Student: The target is the ribonuclease P/MRP 25 kDa subunit from Percomorphaceae: MRVKEGSKIRNLLQFASDRMQGEGDSTRTAVRQVVFTGSGRGITKTITCVEILKRKVEGLHQLSKLYFKTVNEIWESPQQEAAALTVETTVPAICILLSKDPLDPQEPGYQPPHPQCS

The starting antibody Fv is: VH: QVQLVQSGAEVKKPGASVKLSCKASGYNFDESYINWVRQAPGQGLEWIGRILVPLGRPSYAQKFQGRATLTADESTSTAYMELSSLRSEDTAVYFCAREDLDPPFSALDYWGQGTLVTVSS VL: DIQMTQSPSSLSASVGDRVTITCRASQSISKDLNWYQQKPGKAPKLLIYAASTLQSGVPSRFSGSGSGTDFTLTISSLQPEDFATYYCQQTLSIPWTFGQGTKVEIK

Where do they meet?

Tutor: The heavy chain covers target strands bearing V35, L63, K65, Y67, K69, C95 and L97, and reaches R2 and F15. The light chain meets helical R19 and loop residue T29. Binder residues always carry "heavy" or "light", and numbering is sequential along each chain. Every structure, gain, loss and tie here is a computational estimate, not a measurement.

Student: What is the verdict on heavy E31Y with light L92D?

Tutor: Strongly unfavourable; predicted binding falls. Heavy E31 gives up salt bridges to R2 and K69, and a charge replaces light L92 against T29. No reliable pose emerges, and either substitution could be responsible.

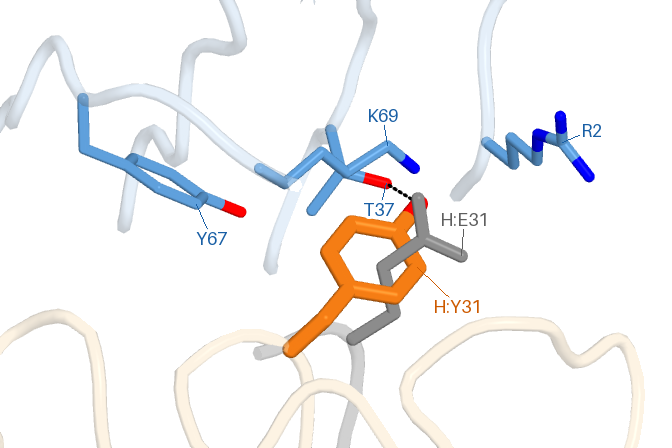
Heavy E31Y near R2, Y67 and K69, with the old side chain gray, the new orange and target residues blue. Throughout, dashed lines are the polar contacts of just the one model drawn; only those that persist from model to model count as bonds in the text.

Student: Where does heavy P54L with heavy L101D land?

Tutor: Far below the baseline in the predictions. Heavy P54 lies against Y67 and C95, its backbone hydrogen-bonding to K65, while heavy L101 grazes M1, R2, V35 and T37. Aspartate may suit that partly nonpolar surface poorly, but there is no dependable pose to inspect.

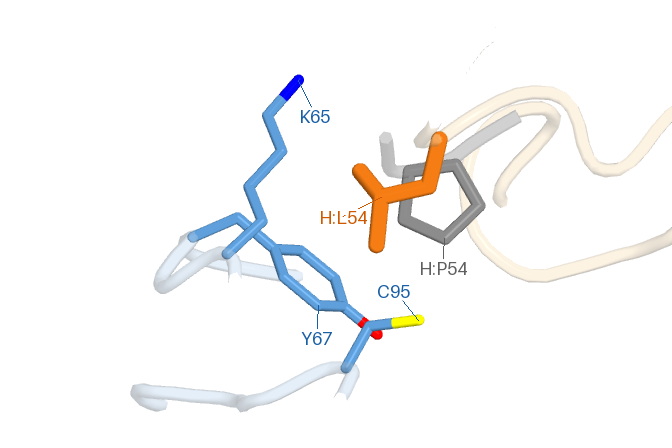
Heavy P54L beside K65, Y67 and C95.

Student: Do heavy R57I and heavy P104D favour complex formation?

Tutor: They are predicted to disfavour it greatly. Heavy R57 contacts L63 and L97 and pairs with E107; heavy P104 rests on F15. The variant's placement is uncertain, though a carboxylate against that aromatic ring is a plausible cost.

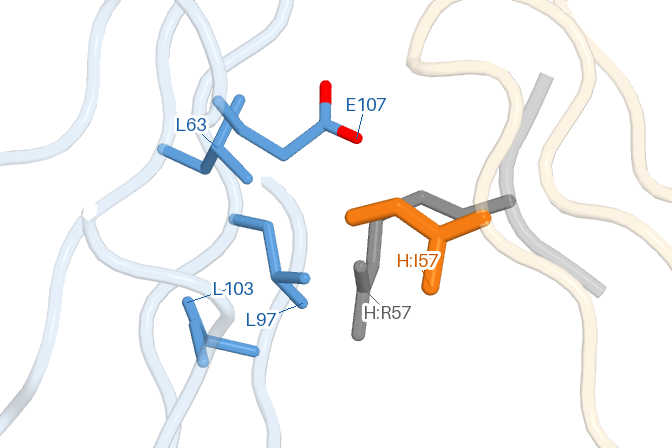
Heavy R57I near L63, L97 and E107.

Student: How would you judge light D32V?

Tutor: Neutral; expected binding is flat. A salt bridge to R19 gives way to contact with T29, and heavy E31 gains a backbone hydrogen bond to R2. These may offset each other. The starting design stays.

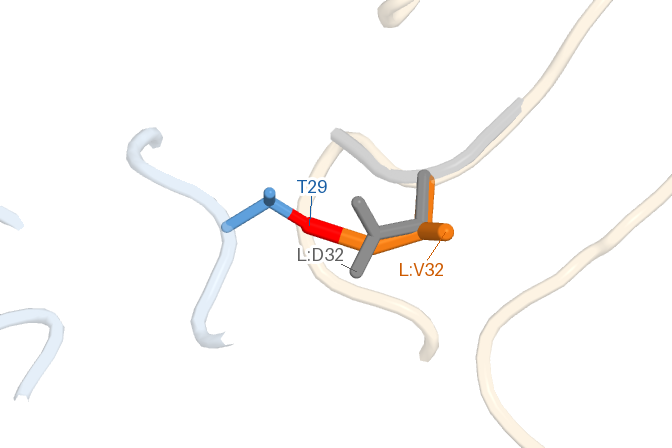
Light D32V beside T29, with the old binder laid onto the new pose.

Student: Where do heavy Y33S and heavy L52Y put us?

Tutor: Far below the baseline, as modelled. Heavy Y33 only brushes V35, whereas heavy L52 sits against it. Tyrosine may be too bulky for the leucine's place, but no trustworthy pose confirms that.

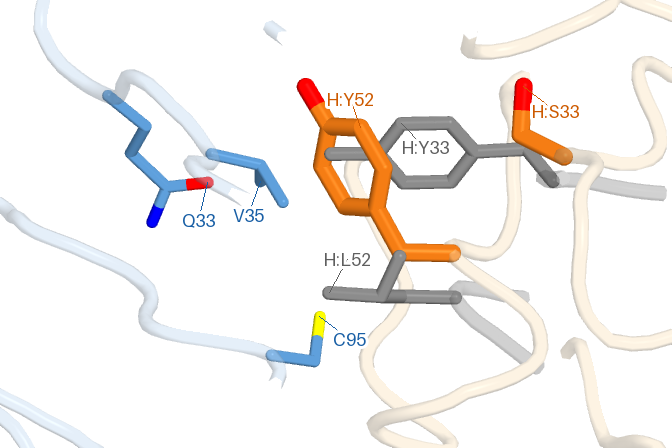
Heavy L52Y and heavy Y33S near Q33, V35 and C95.

Student: Is the complex favoured by heavy Y33R with light S30W?

Tutor: Favoured, by prediction, and this becomes the baseline. Light S30 hardly reaches D25 and R28, but tryptophan lies against R19 and R28, and aromatic rings pair well with arginine. Heavy R33 only skims Q33 and V35, though the two contributions are not separated.

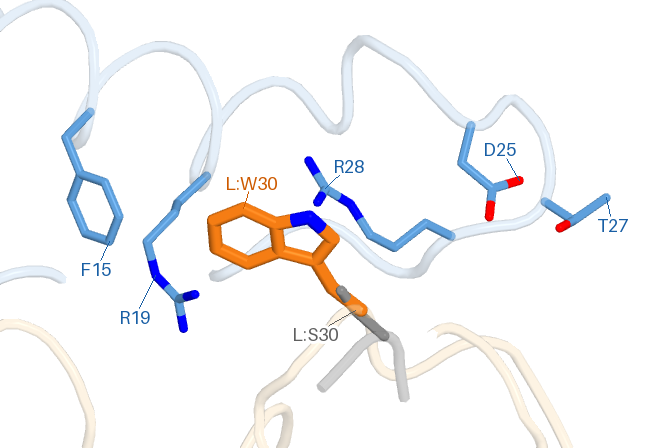
Light S30W among F15, R19, D25 and R28.

Student: What verdict goes to heavy P104S with light S93L?

Tutor: Unfavourable; computed binding goes down. Light L93 reaches T29, where serine had no lasting contact, but heavy S104 loses F15 and heavy L101 loses V35. The lost nonpolar contacts may outweigh the gain.

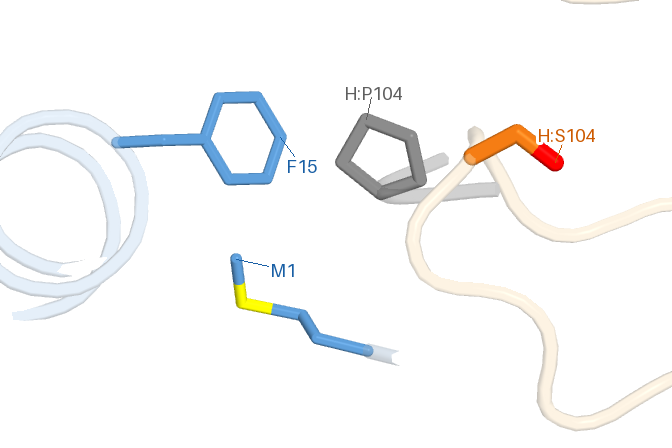
Heavy P104S near M1 and F15.

Student: Where does a variant with heavy P54V, L55T and L101H plus light L92F land?

Tutor: Far lower in predicted binding. In the baseline, heavy L55 nestles among L63, K65, C95 and L97, and heavy L101 touches V35 and bonds to M1's backbone. More polar replacements may fit badly, but four substitutions and no reliable pose leave the cause open.

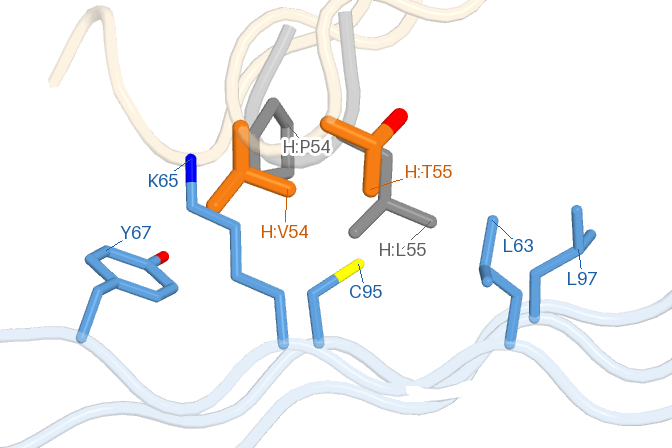
Heavy L55T and P54V laid onto the earlier pose, near L63, K65, Y67, C95 and L97.

Student: Does heavy L52F alone favour the complex?

Tutor: It is predicted to disfavour it severely. Leucine fits against V35, while phenylalanine yields no credible pose. Both are hydrophobic, so size or shape probably matters, consistent with the earlier tyrosine.

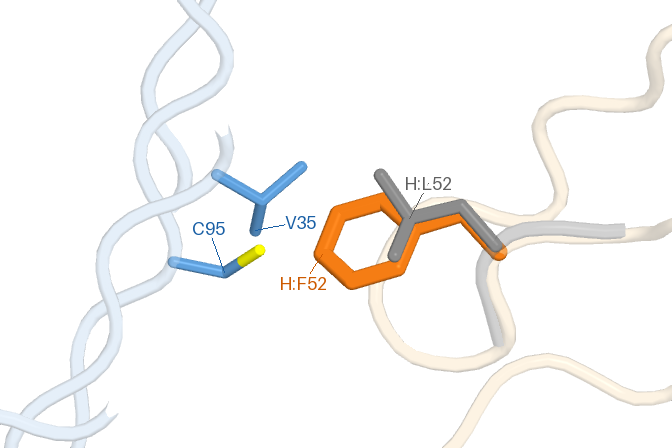
Heavy L52F laid onto the earlier pose, beside V35 and C95.

Student: Your verdict on heavy P54A with light S93L?

Tutor: Very unfavourable; modelled binding drops sharply. Alanine offers less surface than proline to Y67 and C95, which might matter, but the pose is unresolved and the light substitution clouds attribution.

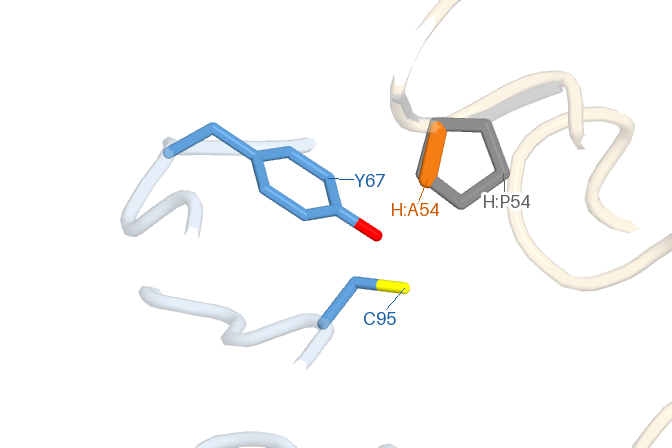
Heavy P54A laid onto the earlier pose, near Y67 and C95.

Student: Where does heavy D30L land?

Tutor: Above the baseline in the predictions, so it carries forward. Aspartate hydrogen-bonds to Y67 and pairs with K69; leucine simply rests on Y67. Neighbouring heavy E31 gains contacts with both, and heavy E74 forms a salt bridge to K65, although heavy P54 loses Y67 and heavy D100 loses R2. The benefit may come from nonpolar cover for the ring, or from that rearrangement.

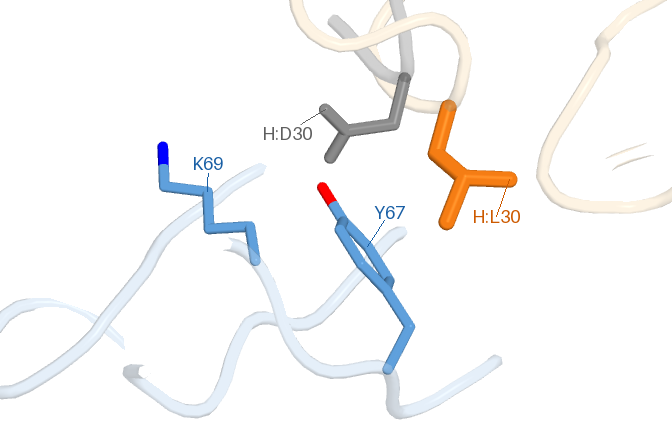
Heavy D30L beside Y67 and K69.

Student: Is formation favoured by heavy N28S and R57K with light W30S and D32E?

Tutor: Disfavoured, as computed. Light W30 now spans R19, G22, E23 and R28 and hydrogen-bonds to T29's backbone; serine loses all that, the likeliest cost. Light E32 keeps the R19 salt bridge, heavy K57 trades L63 and E107 for L97, and heavy S28 stays peripheral.

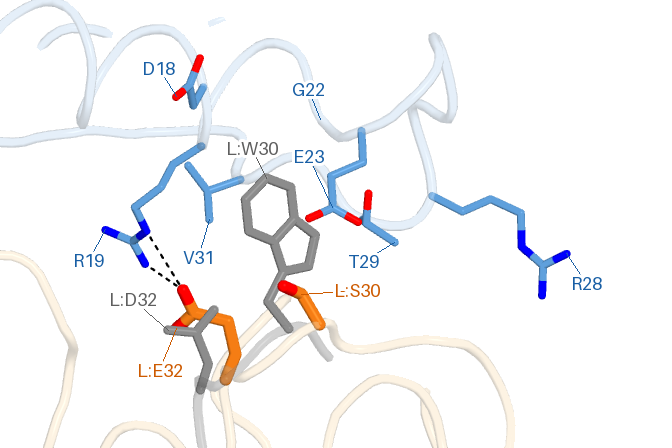
Light W30S and D32E near R19, G22, E23, R28 and T29.

Student: How do you judge heavy L30S, S32T and F105Y with light W30S?

Tutor: Strongly unfavourable for predicted binding. Both serines retain only glancing contact, heavy S30 with Y67 and light S30 with E23 and T29. Heavy Y105 keeps F15 and R19, and heavy T32 stays uninvolved. Shrinking two large side chains plausibly hurts, and heavy D102 also loses its backbone bond to R2.

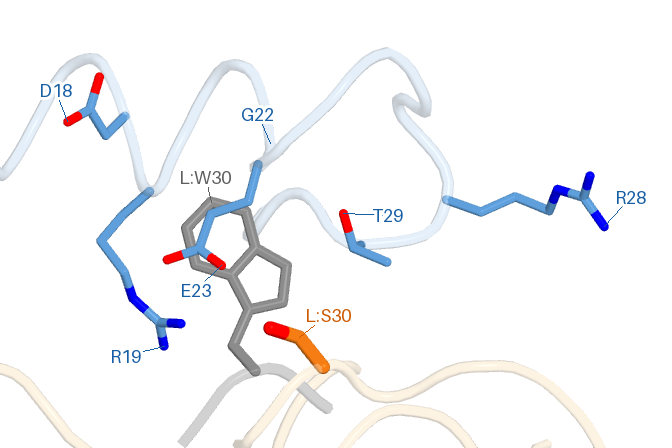
Light W30S near D18, R19, E23, R28 and T29.

Student: Where do heavy N28F and R57V with light S93L and W96F land?

Tutor: Above the baseline, as modelled, and all four are kept. Heavy F28 lies against Y67 and K69, which asparagine only grazes. Heavy V57 exchanges L63 and the E107 salt bridge for L97, light L93 gains T29 and R32, and light position 96 stays off the target. Added nonpolar contact may explain the gain, but no substitution is isolated.

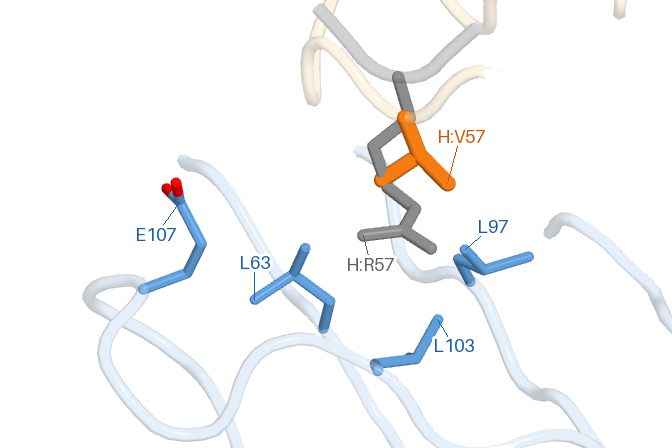
Heavy R57V near L63, L97 and E107.

Student: Do heavy L55I and light S28V, L92F and L93W favour the complex?

Tutor: They are expected to disfavour it. Both new aromatics reach R28, and light F92 adds A30, while light V28 makes no lasting contact. However, heavy I55 loses S64 and K65, and heavy D102 loses its salt bridge and backbone bond to R2. Extra loop contact apparently fails to compensate.

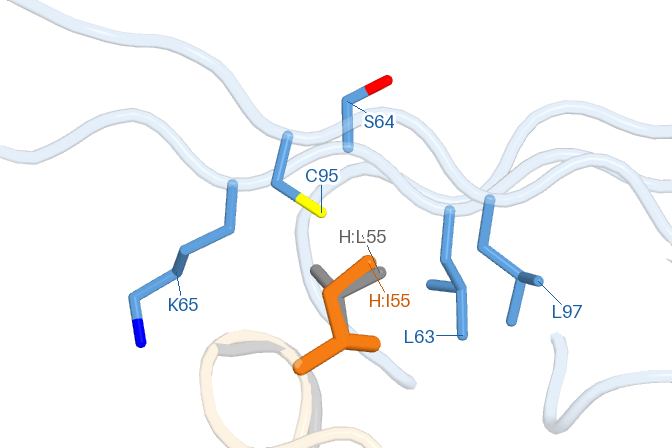
Heavy L55I among L63, S64, K65, C95 and L97.

Student: What is the verdict on heavy R33Y, L52Q, L101D and P104A?

Tutor: Very unfavourable; predicted binding falls steeply. Heavy R33 is marginal, but the others alter nonpolar contacts: heavy L52 with V35 and L97, heavy L101 with T37, and heavy P104 with M1 and F15. No dependable pose shows which matters most.

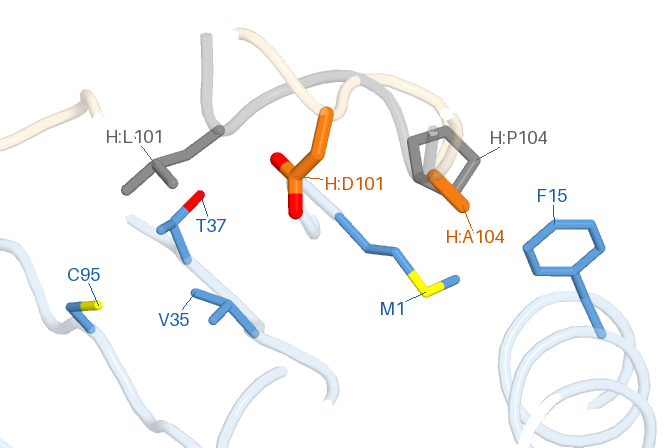
Heavy L101D and P104A laid onto the earlier pose, near M1, F15, V35 and T37.

Student: Where does heavy P54I land?

Tutor: On par in the predictions, so proline stays. Isoleucine keeps the K65 backbone bond and C95 contact and adds packing with K65 and Y67, while heavy L30 loses Y67, heavy L52 loses V35 and heavy L55 loses S64. So the earlier losses involving this position do not prove proline essential.

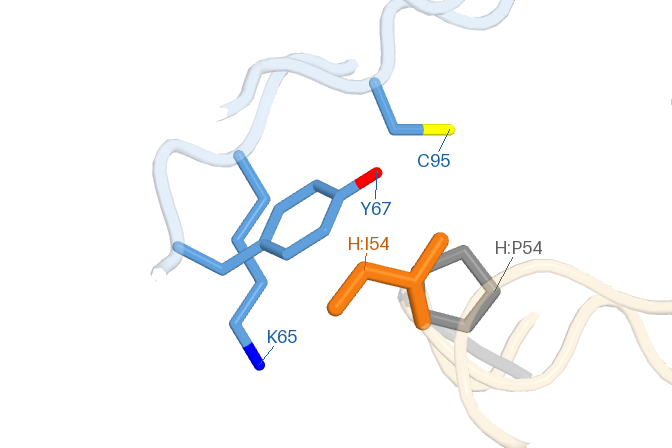
Heavy P54I beside K65, Y67 and C95.

Student: Which design is best overall?

Tutor: The one carrying heavy N28F, D30L, Y33R and R57V with light S30W, S93L and W96F. It has a confidently modelled interface and is predicted to bind far better than the start: VH: QVQLVQSGAEVKKPGASVKLSCKASGYFFLESRINWVRQAPGQGLEWIGRILVPLGVPSYAQKFQGRATLTADESTSTAYMELSSLRSEDTAVYFCAREDLDPPFSALDYWGQGTLVTVSS VL: DIQMTQSPSSLSASVGDRVTITCRASQSIWKDLNWYQQKPGKAPKLLIYAASTLQSGVPSRFSGSGSGTDFTLTISSLQPEDFATYYCQQTLLIPFTFGQGTKVEIK

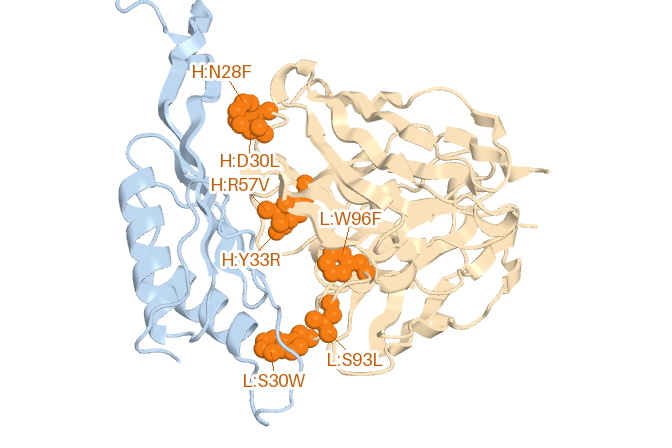
The final complex, target pale blue and binder pale orange, with side chains changed from the start as orange spheres.

Student: What does this target want from a binder?

Tutor: The predictions favour aliphatic side chains on the strands, namely heavy L52, L55, V57 and L101, with proline or isoleucine at heavy 54. They favour heavy F28 and L30 over Y67, heavy P104 and F105 on F15, and acidic heavy E31 and D102 facing R2. On the helix and adjoining loop, they favour a broad aromatic at light 30 and leucines at light 92 and 93, while light D32's salt bridge appears replaceable.

The clearest thing to avoid is an aromatic at heavy 52. Shrinking light W30 or putting polar residues at heavy 55, 101 or 104 also looks unfavourable, though that evidence comes only from combined substitutions.